# A minibinder on the β-sheet of a DUF4936 protein

The surface this binder covers is mostly β-sheet: a face of aromatic, aliphatic and charged side chains, with a strand on either side available for backbone pairing. It belongs to a DUF4936 domain-containing protein from Burkholderiales. The 89-residue minibinder lays its helix across the face and pairs its fourth and fifth strands with the edges.

Target sequence: MPAMRELFIYYHLQSIHAAAAEALVIGFQAQLRQQYPPLIPRLLRRSDIGVDGRQTWMETYSTDPMREPRGVTAELEAAIAAQAAVLVPLLDGPRHTEVFSACVS

Starting binder: NDKNKLDIELKFTIGGLKFEADIEATKIIKNGEKRVKQKVKLKVNGKDYDVIIERKKLEGEDDEKMEKNTKESVMWMLLAMFDQGMVEV

Computed backbone of the complex, before any changes:
Amino acid sequence: MPAMRELFIYYHLQSIHAAAAEALVIGFQAQLRQQYPPLIPRLLRRSDIGVDGRQTWMETYSTDPMREPRGVTAELEAAIAAQAAVLVPLLDGPRHTEVFSACVS
Amino acid sequence: NDKNKLDIELKFTIGGLKFEADIEATKIIKNGEKRVKQKVKLKVNGKDYDVIIERKKLEGEDDEKMEKNTKESVMWMLLAMFDQGMVEV
């Protein structure tokens, strides 16, 4: 199976910011899908929430392999980062971006 | 000369799944940015996978921190990949 490039992004935020952060992420993920229809975004969080109200969220990005078999290109990665800039003030620490590819025989 | 590479073993069990990973973490430069390329030979319930994870190298990240950060990076990716302890927001 050819390797497809995916993004895995995680970060931390306080629960008091979660409603605002969710609205922003839903918004820019919708804009990204409109601009690049093969993109498949997800928004996840850890099922456990810390006693201090700190949450860990994860965004994943992949593509429809029939429409974009190379996955999330460097240009698309940059576009995602640019759209996510509005989220940064709500985060507790950096937005950690990891590029994932699986090379399966 | 192995100054640019670290070999890391990671084993853990979550949700009844046994994860065993041998990771080769290599310091690289891409478009002027320092990055870490993490080549992972992964075994999960007897099935083998080859996975490449690439991340930005953090400021001040020496070899000890790189090993710790690489273990965290790989662990979080595997938890997400196998839907362990994650829910939709």

Nothing here is measured in a lab; the structures and the effect of every mutation are computed predictions. Each step mutates the parent, meaning the best binder so far, and only a variant that ranks higher replaces it.

## The binder's C-terminus and helix

Val89→Phe alters the binder's last residue. The valine nestles among target Glu22, Leu43, Leu44, Arg45 and Trp57, and shares a backbone hydrogen bond with Leu43. The variant underperforms the parent in predicted binding. It cannot be placed reliably on the target, so we can only suspect that the ring is too large for this niche.

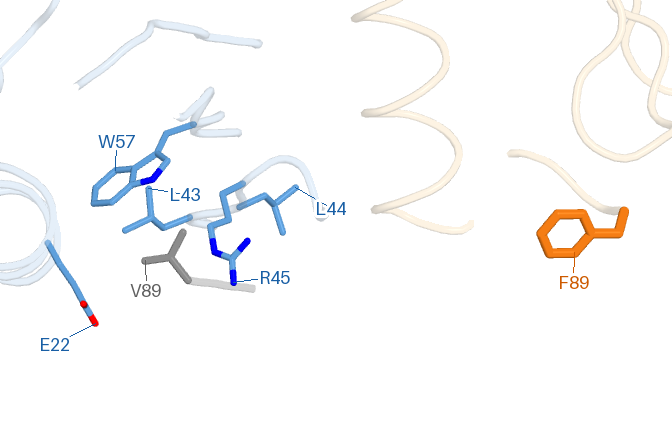
Val89→Phe, overlaid on the parent's pose, with the old side chain in gray, the new one in orange, and target Glu22, Leu43, Leu44, Arg45 and Trp57 in blue. The close-ups each come from a single predicted structure, whose polar contacts are dashed; the discussion ignores those that don't recur across predictions.

Met77→Ile changes a helix residue that rests on target Phe8 and Phe100. Introducing it raises predicted affinity, and the variant becomes the parent. Isoleucine stays against Phe8 and meets target Glu98 in place of Phe100. A shorter, stiffer hydrophobic side chain may fit the sheet while giving up less freedom of movement.

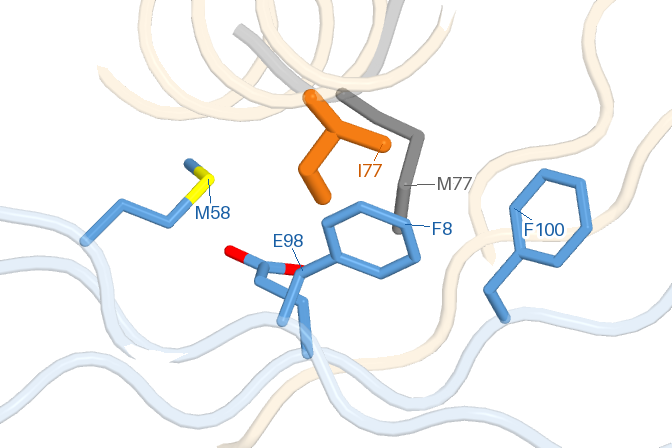
Met77→Ile with target Phe8, Met58, Glu98 and Phe100.

## The paired strands

Arg55→Val, on the binder's fourth strand, replaces a long, positive side chain lying against target Glu98. This substitution sharply weakens modelled binding. No dependable bound arrangement emerges. Valine generally suits strands, but probably lacks the reach and charge this acidic neighbour calls for.

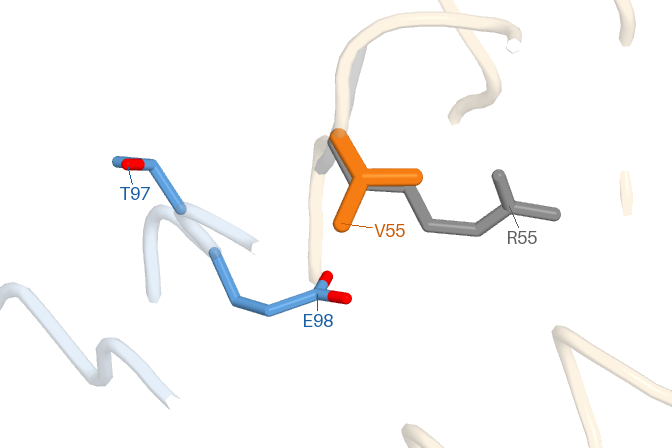
Arg55→Val, overlaid on the parent's pose, with target Thr97 and Glu98.

Next door, Glu54→Gln removes the charge from a residue that pairs through its backbone with target Val99. Our model estimates that binding diminishes. The backbone hydrogen bond survives, so the contacts do not explain the loss.

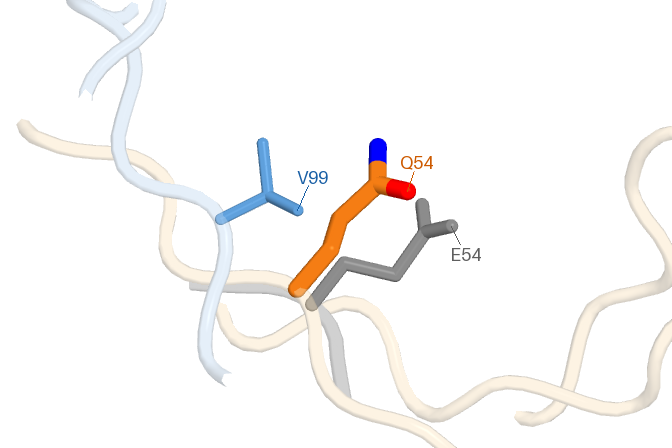
Glu54→Gln beside target Val99.

Arg55→Leu puts a medium-sized hydrophobic group where arginine meets target Glu98. All told, this variant is predicted to bind far more weakly. Its placement is uncertain, but extra length over valine seems no remedy for the missing arginine.

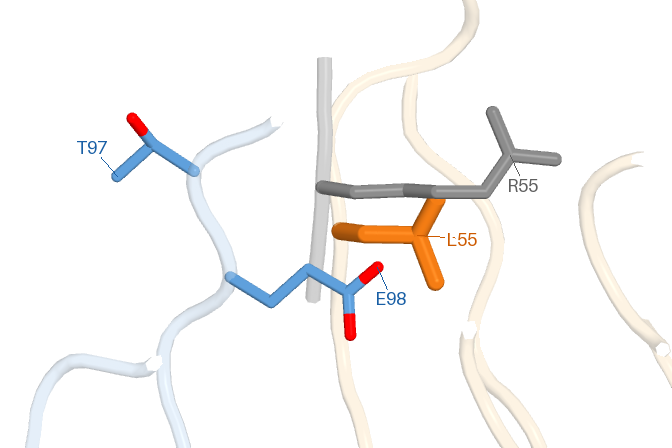
Arg55→Leu with target Thr97 and Glu98.

On the fifth strand, Glu88→Leu replaces a residue that forms a salt bridge with target Arg42 and leans on target Leu44. The variant's computed binding falls short of the parent's. Leucine keeps the Leu44 contact but cannot form the salt bridge, which is the likely cost.

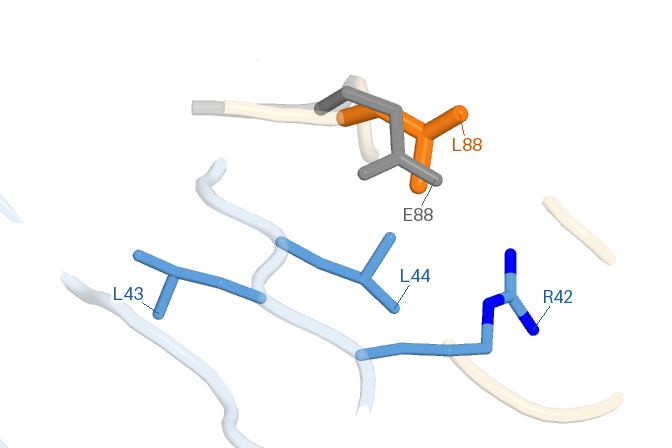
Glu88→Leu with target Arg42, Leu43 and Leu44.

Met86→Gln, on the same strand, changes a side chain tucked against target Leu44, Arg45, Arg46 and Met58. Introducing glutamine greatly lowers expected affinity. There is no trustworthy model of the complex, though burying a polar amide where methionine sat would plausibly be expensive.

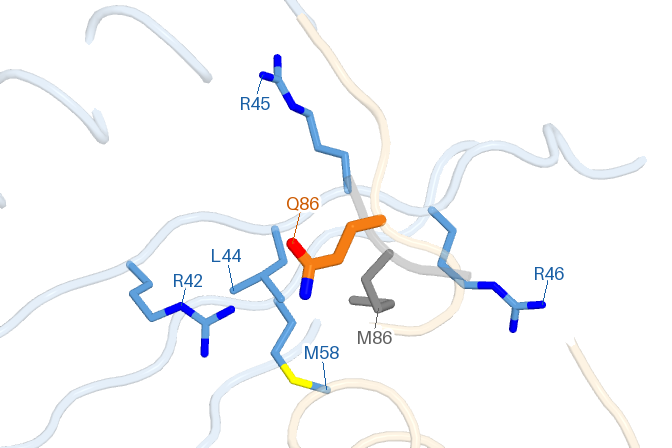
Met86→Gln with target Arg42, Leu44, Arg45, Arg46 and Met58.

Arg55→Lys keeps a positive charge at the binder position facing target Glu98. This conservative swap severely weakens predicted binding. As with valine and leucine, the binder finds no convincing position. Charge alone appears insufficient, and arginine's reach or its flat, hydrogen-bonding guanidinium group may be what matters.

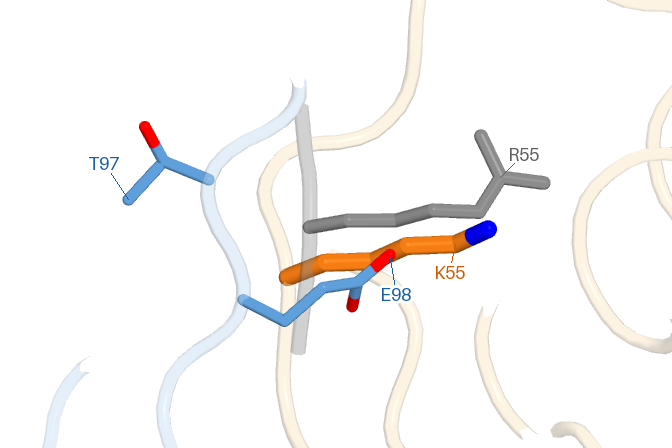
Arg55→Lys with target Thr97 and Glu98.

Val51→Met lengthens a fourth-strand side chain that sits on target Phe100. Our model estimates that this boosts binding, so it joins Ile77 in the parent. Methionine retains Phe100 and reaches target Met1, which binder Tyr49 and Phe82 now touch too, while binder Ser73 settles against target Glu98. The longer chain probably fills the space beside Phe100 more fully. The Met1 contacts deserve caution, since chain ends are often mobile.

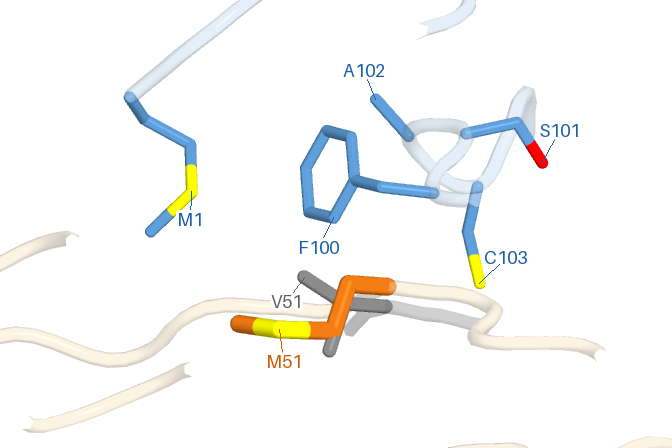
Val51→Met with target Met1, Phe100, Ser101, Ala102 and Cys103.

## The terminal niche and the helix face

Val89→Ser puts a small polar residue in valine's niche among target Glu22, Leu43, Leu44, Arg45 and Trp57. Overall, the variant is expected to bind more weakly. Serine keeps its backbone bond and packing with Leu43 and hydrogen-bonds to Arg45, but the remaining packing disappears, as do the binder's contacts with target Met1. Taken with the phenylalanine result, this suggests a niche suited to a modest hydrophobic group.

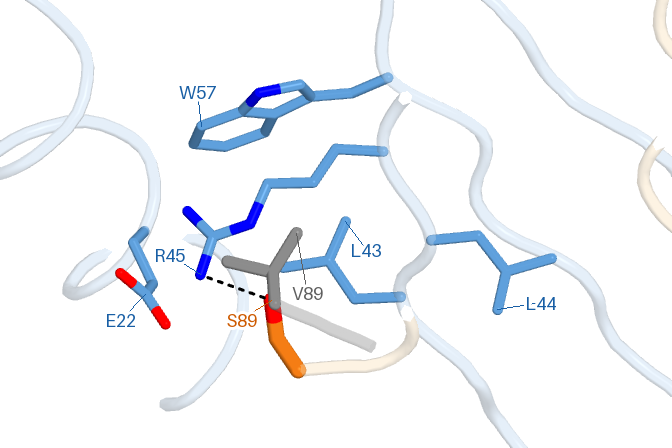
Val89→Ser with target Glu22, Leu43, Leu44, Arg45 and Trp57.

Ser73→Met enlarges a helix residue that touches target Tyr10 and Glu98 and hydrogen-bonds to the latter. The variant's modelled binding trails the parent's by a wide margin. Methionine touches both residues but loses the hydrogen bond. Binder Leu58 also meets target His96, while binder Ala80 leaves target Met58, hinting that the extra bulk shifts the binder.

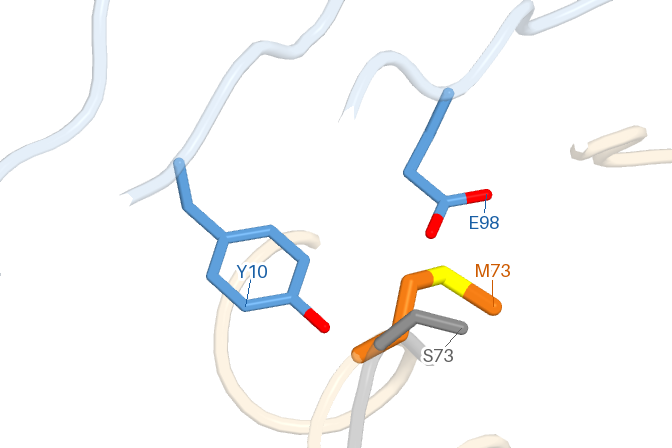
Ser73→Met with target Tyr10 and Glu98.

Ser73→Tyr replaces that same Glu98-bonded serine with a ring carrying its own hydroxyl. Introducing it lowers predicted affinity steeply. Tyrosine lies against target Tyr10 and Glu98 without the hydrogen bond; binder Ile53 gains contact with target Phe100, and the target Met1 contacts vanish. The position seems to need a hydroxyl on a short side chain.

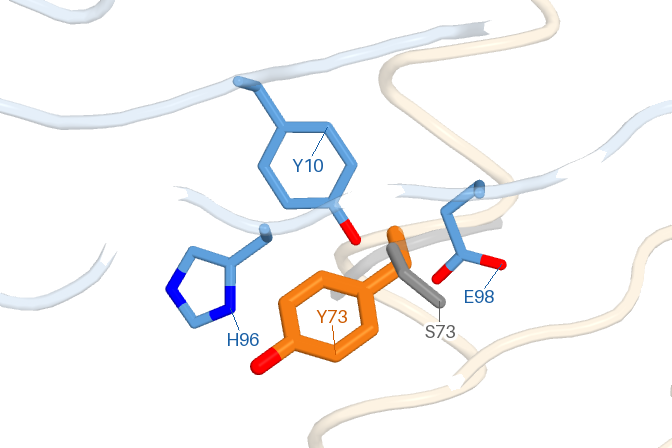
Ser73→Tyr with target Tyr10, His96 and Glu98.

## Charged positions along the strands

Lys56→Ser shortens a fourth-strand residue that only grazes target Thr97. This peripheral mutation greatly weakens computed binding. The variant has no reliable docked position, and lysine's slight contact does not account for so large an effect.

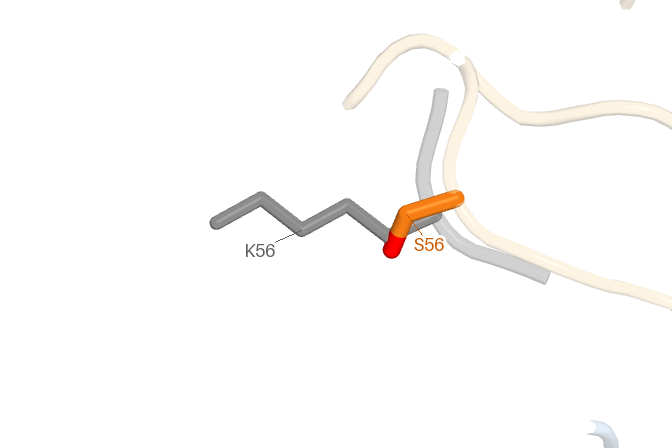
Lys56→Ser, with no target residue near enough to draw.

Glu88→Ile places a β-branched residue where glutamate pairs with target Arg42 and touches target Leu44. Our model estimates reduced binding. Isoleucine merely brushes target Leu43 and Leu44, and the binder loses touch with target Met1. As with leucine, the missing salt bridge is a plausible cause.

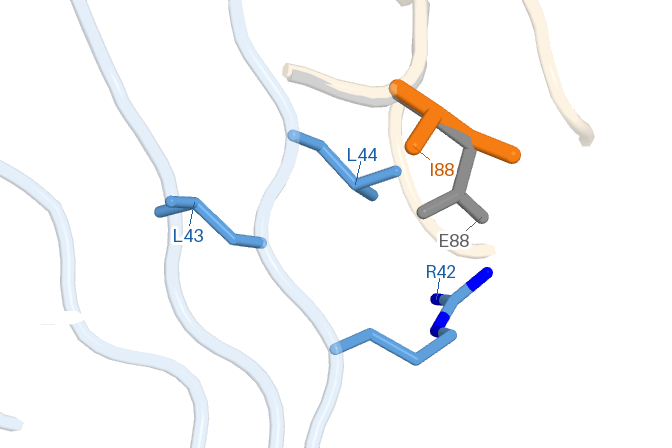
Glu88→Ile with target Arg42, Leu43 and Leu44.

## The sheet's face and edge

Trp76→Leu trims a bulky helix residue lying on target Tyr10, Arg46 and Thr56. All told, the variant is predicted to bind far more strongly, and it becomes the parent. Leucine keeps the same partners, although binder Met51 and Phe82 leave target Met1 and binder Ala80 leaves target Met58. A smaller side chain may let the helix sit with less strain, but the contacts alone do not explain the gain.

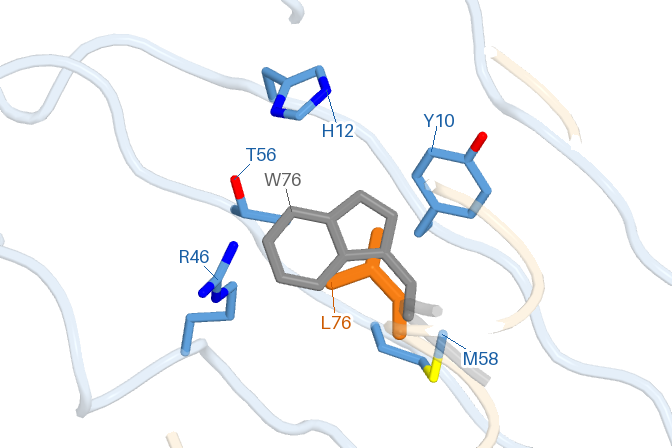
Trp76→Leu with target Tyr10, His12, Arg46, Thr56 and Met58.

Asp50→His changes a fourth-strand residue whose backbone hydrogen-bonds to that of target Cys103. The variant's predicted binding roughly parallels the parent's, so aspartate stays. Histidine loses that bond and only skims target Ala102, suggesting some slack at this end of the strand pairing.

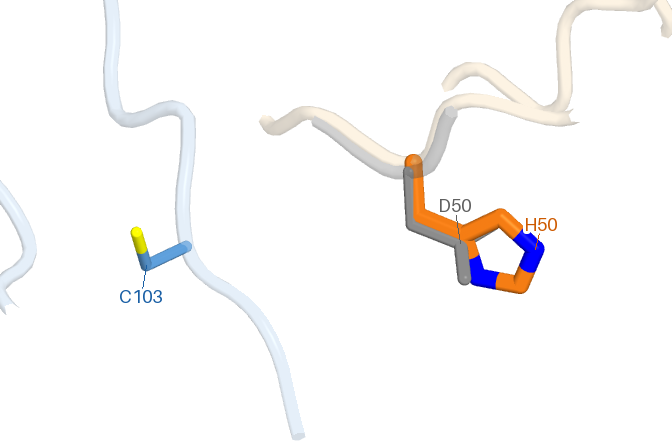
Asp50→His beside target Cys103.

## The whole interface

The best design carries Val51→Met + Trp76→Leu + Met77→Ile and ranks far above the starting binder in predicted binding, with a confidently modelled interface.

Final binder: NDKNKLDIELKFTIGGLKFEADIEATKIIKNGEKRVKQKVKLKVNGKDYDMIIERKKLEGEDDEKMEKNTKESVMLILLAMFDQGMVEV

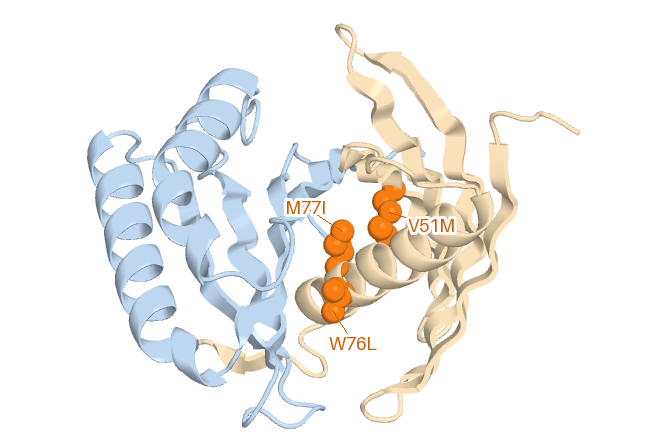
The final complex, with the target in pale blue, the binder in pale orange and the side chains that differ from the start as orange spheres.

The predictions favor a binder that pairs with both edges of the sheet: binder positions 50, 52 and 54 with target Cys103, Ser101 and Val99, and binder positions 85, 87 and 89 with target Ser47, Arg45 and Leu43. For packing, they favor nonaromatic hydrophobic side chains at the positions tested: Met51 on target Phe100, Leu76 on target Tyr10, Ile77 on target Phe8, Met86 by target Leu44 and Met58, and a compact Val89 by target Trp57.

The favored polar contacts are specific. Target Glu98 takes hydrogen bonds from binder Ser73 and Gln38 (the latter untested) and, in the final model, a salt bridge from binder Arg55. Target Arg42 pairs with binder Glu88. Binder Glu54 and Lys56 are also worth keeping, though the reasons are unclear.

On the binder, the predictions advise against bulk at 73, a polar amide at 86, hydrophobic replacements at 88, a large ring or small polar group at 89, and exchanging Arg55 even for lysine.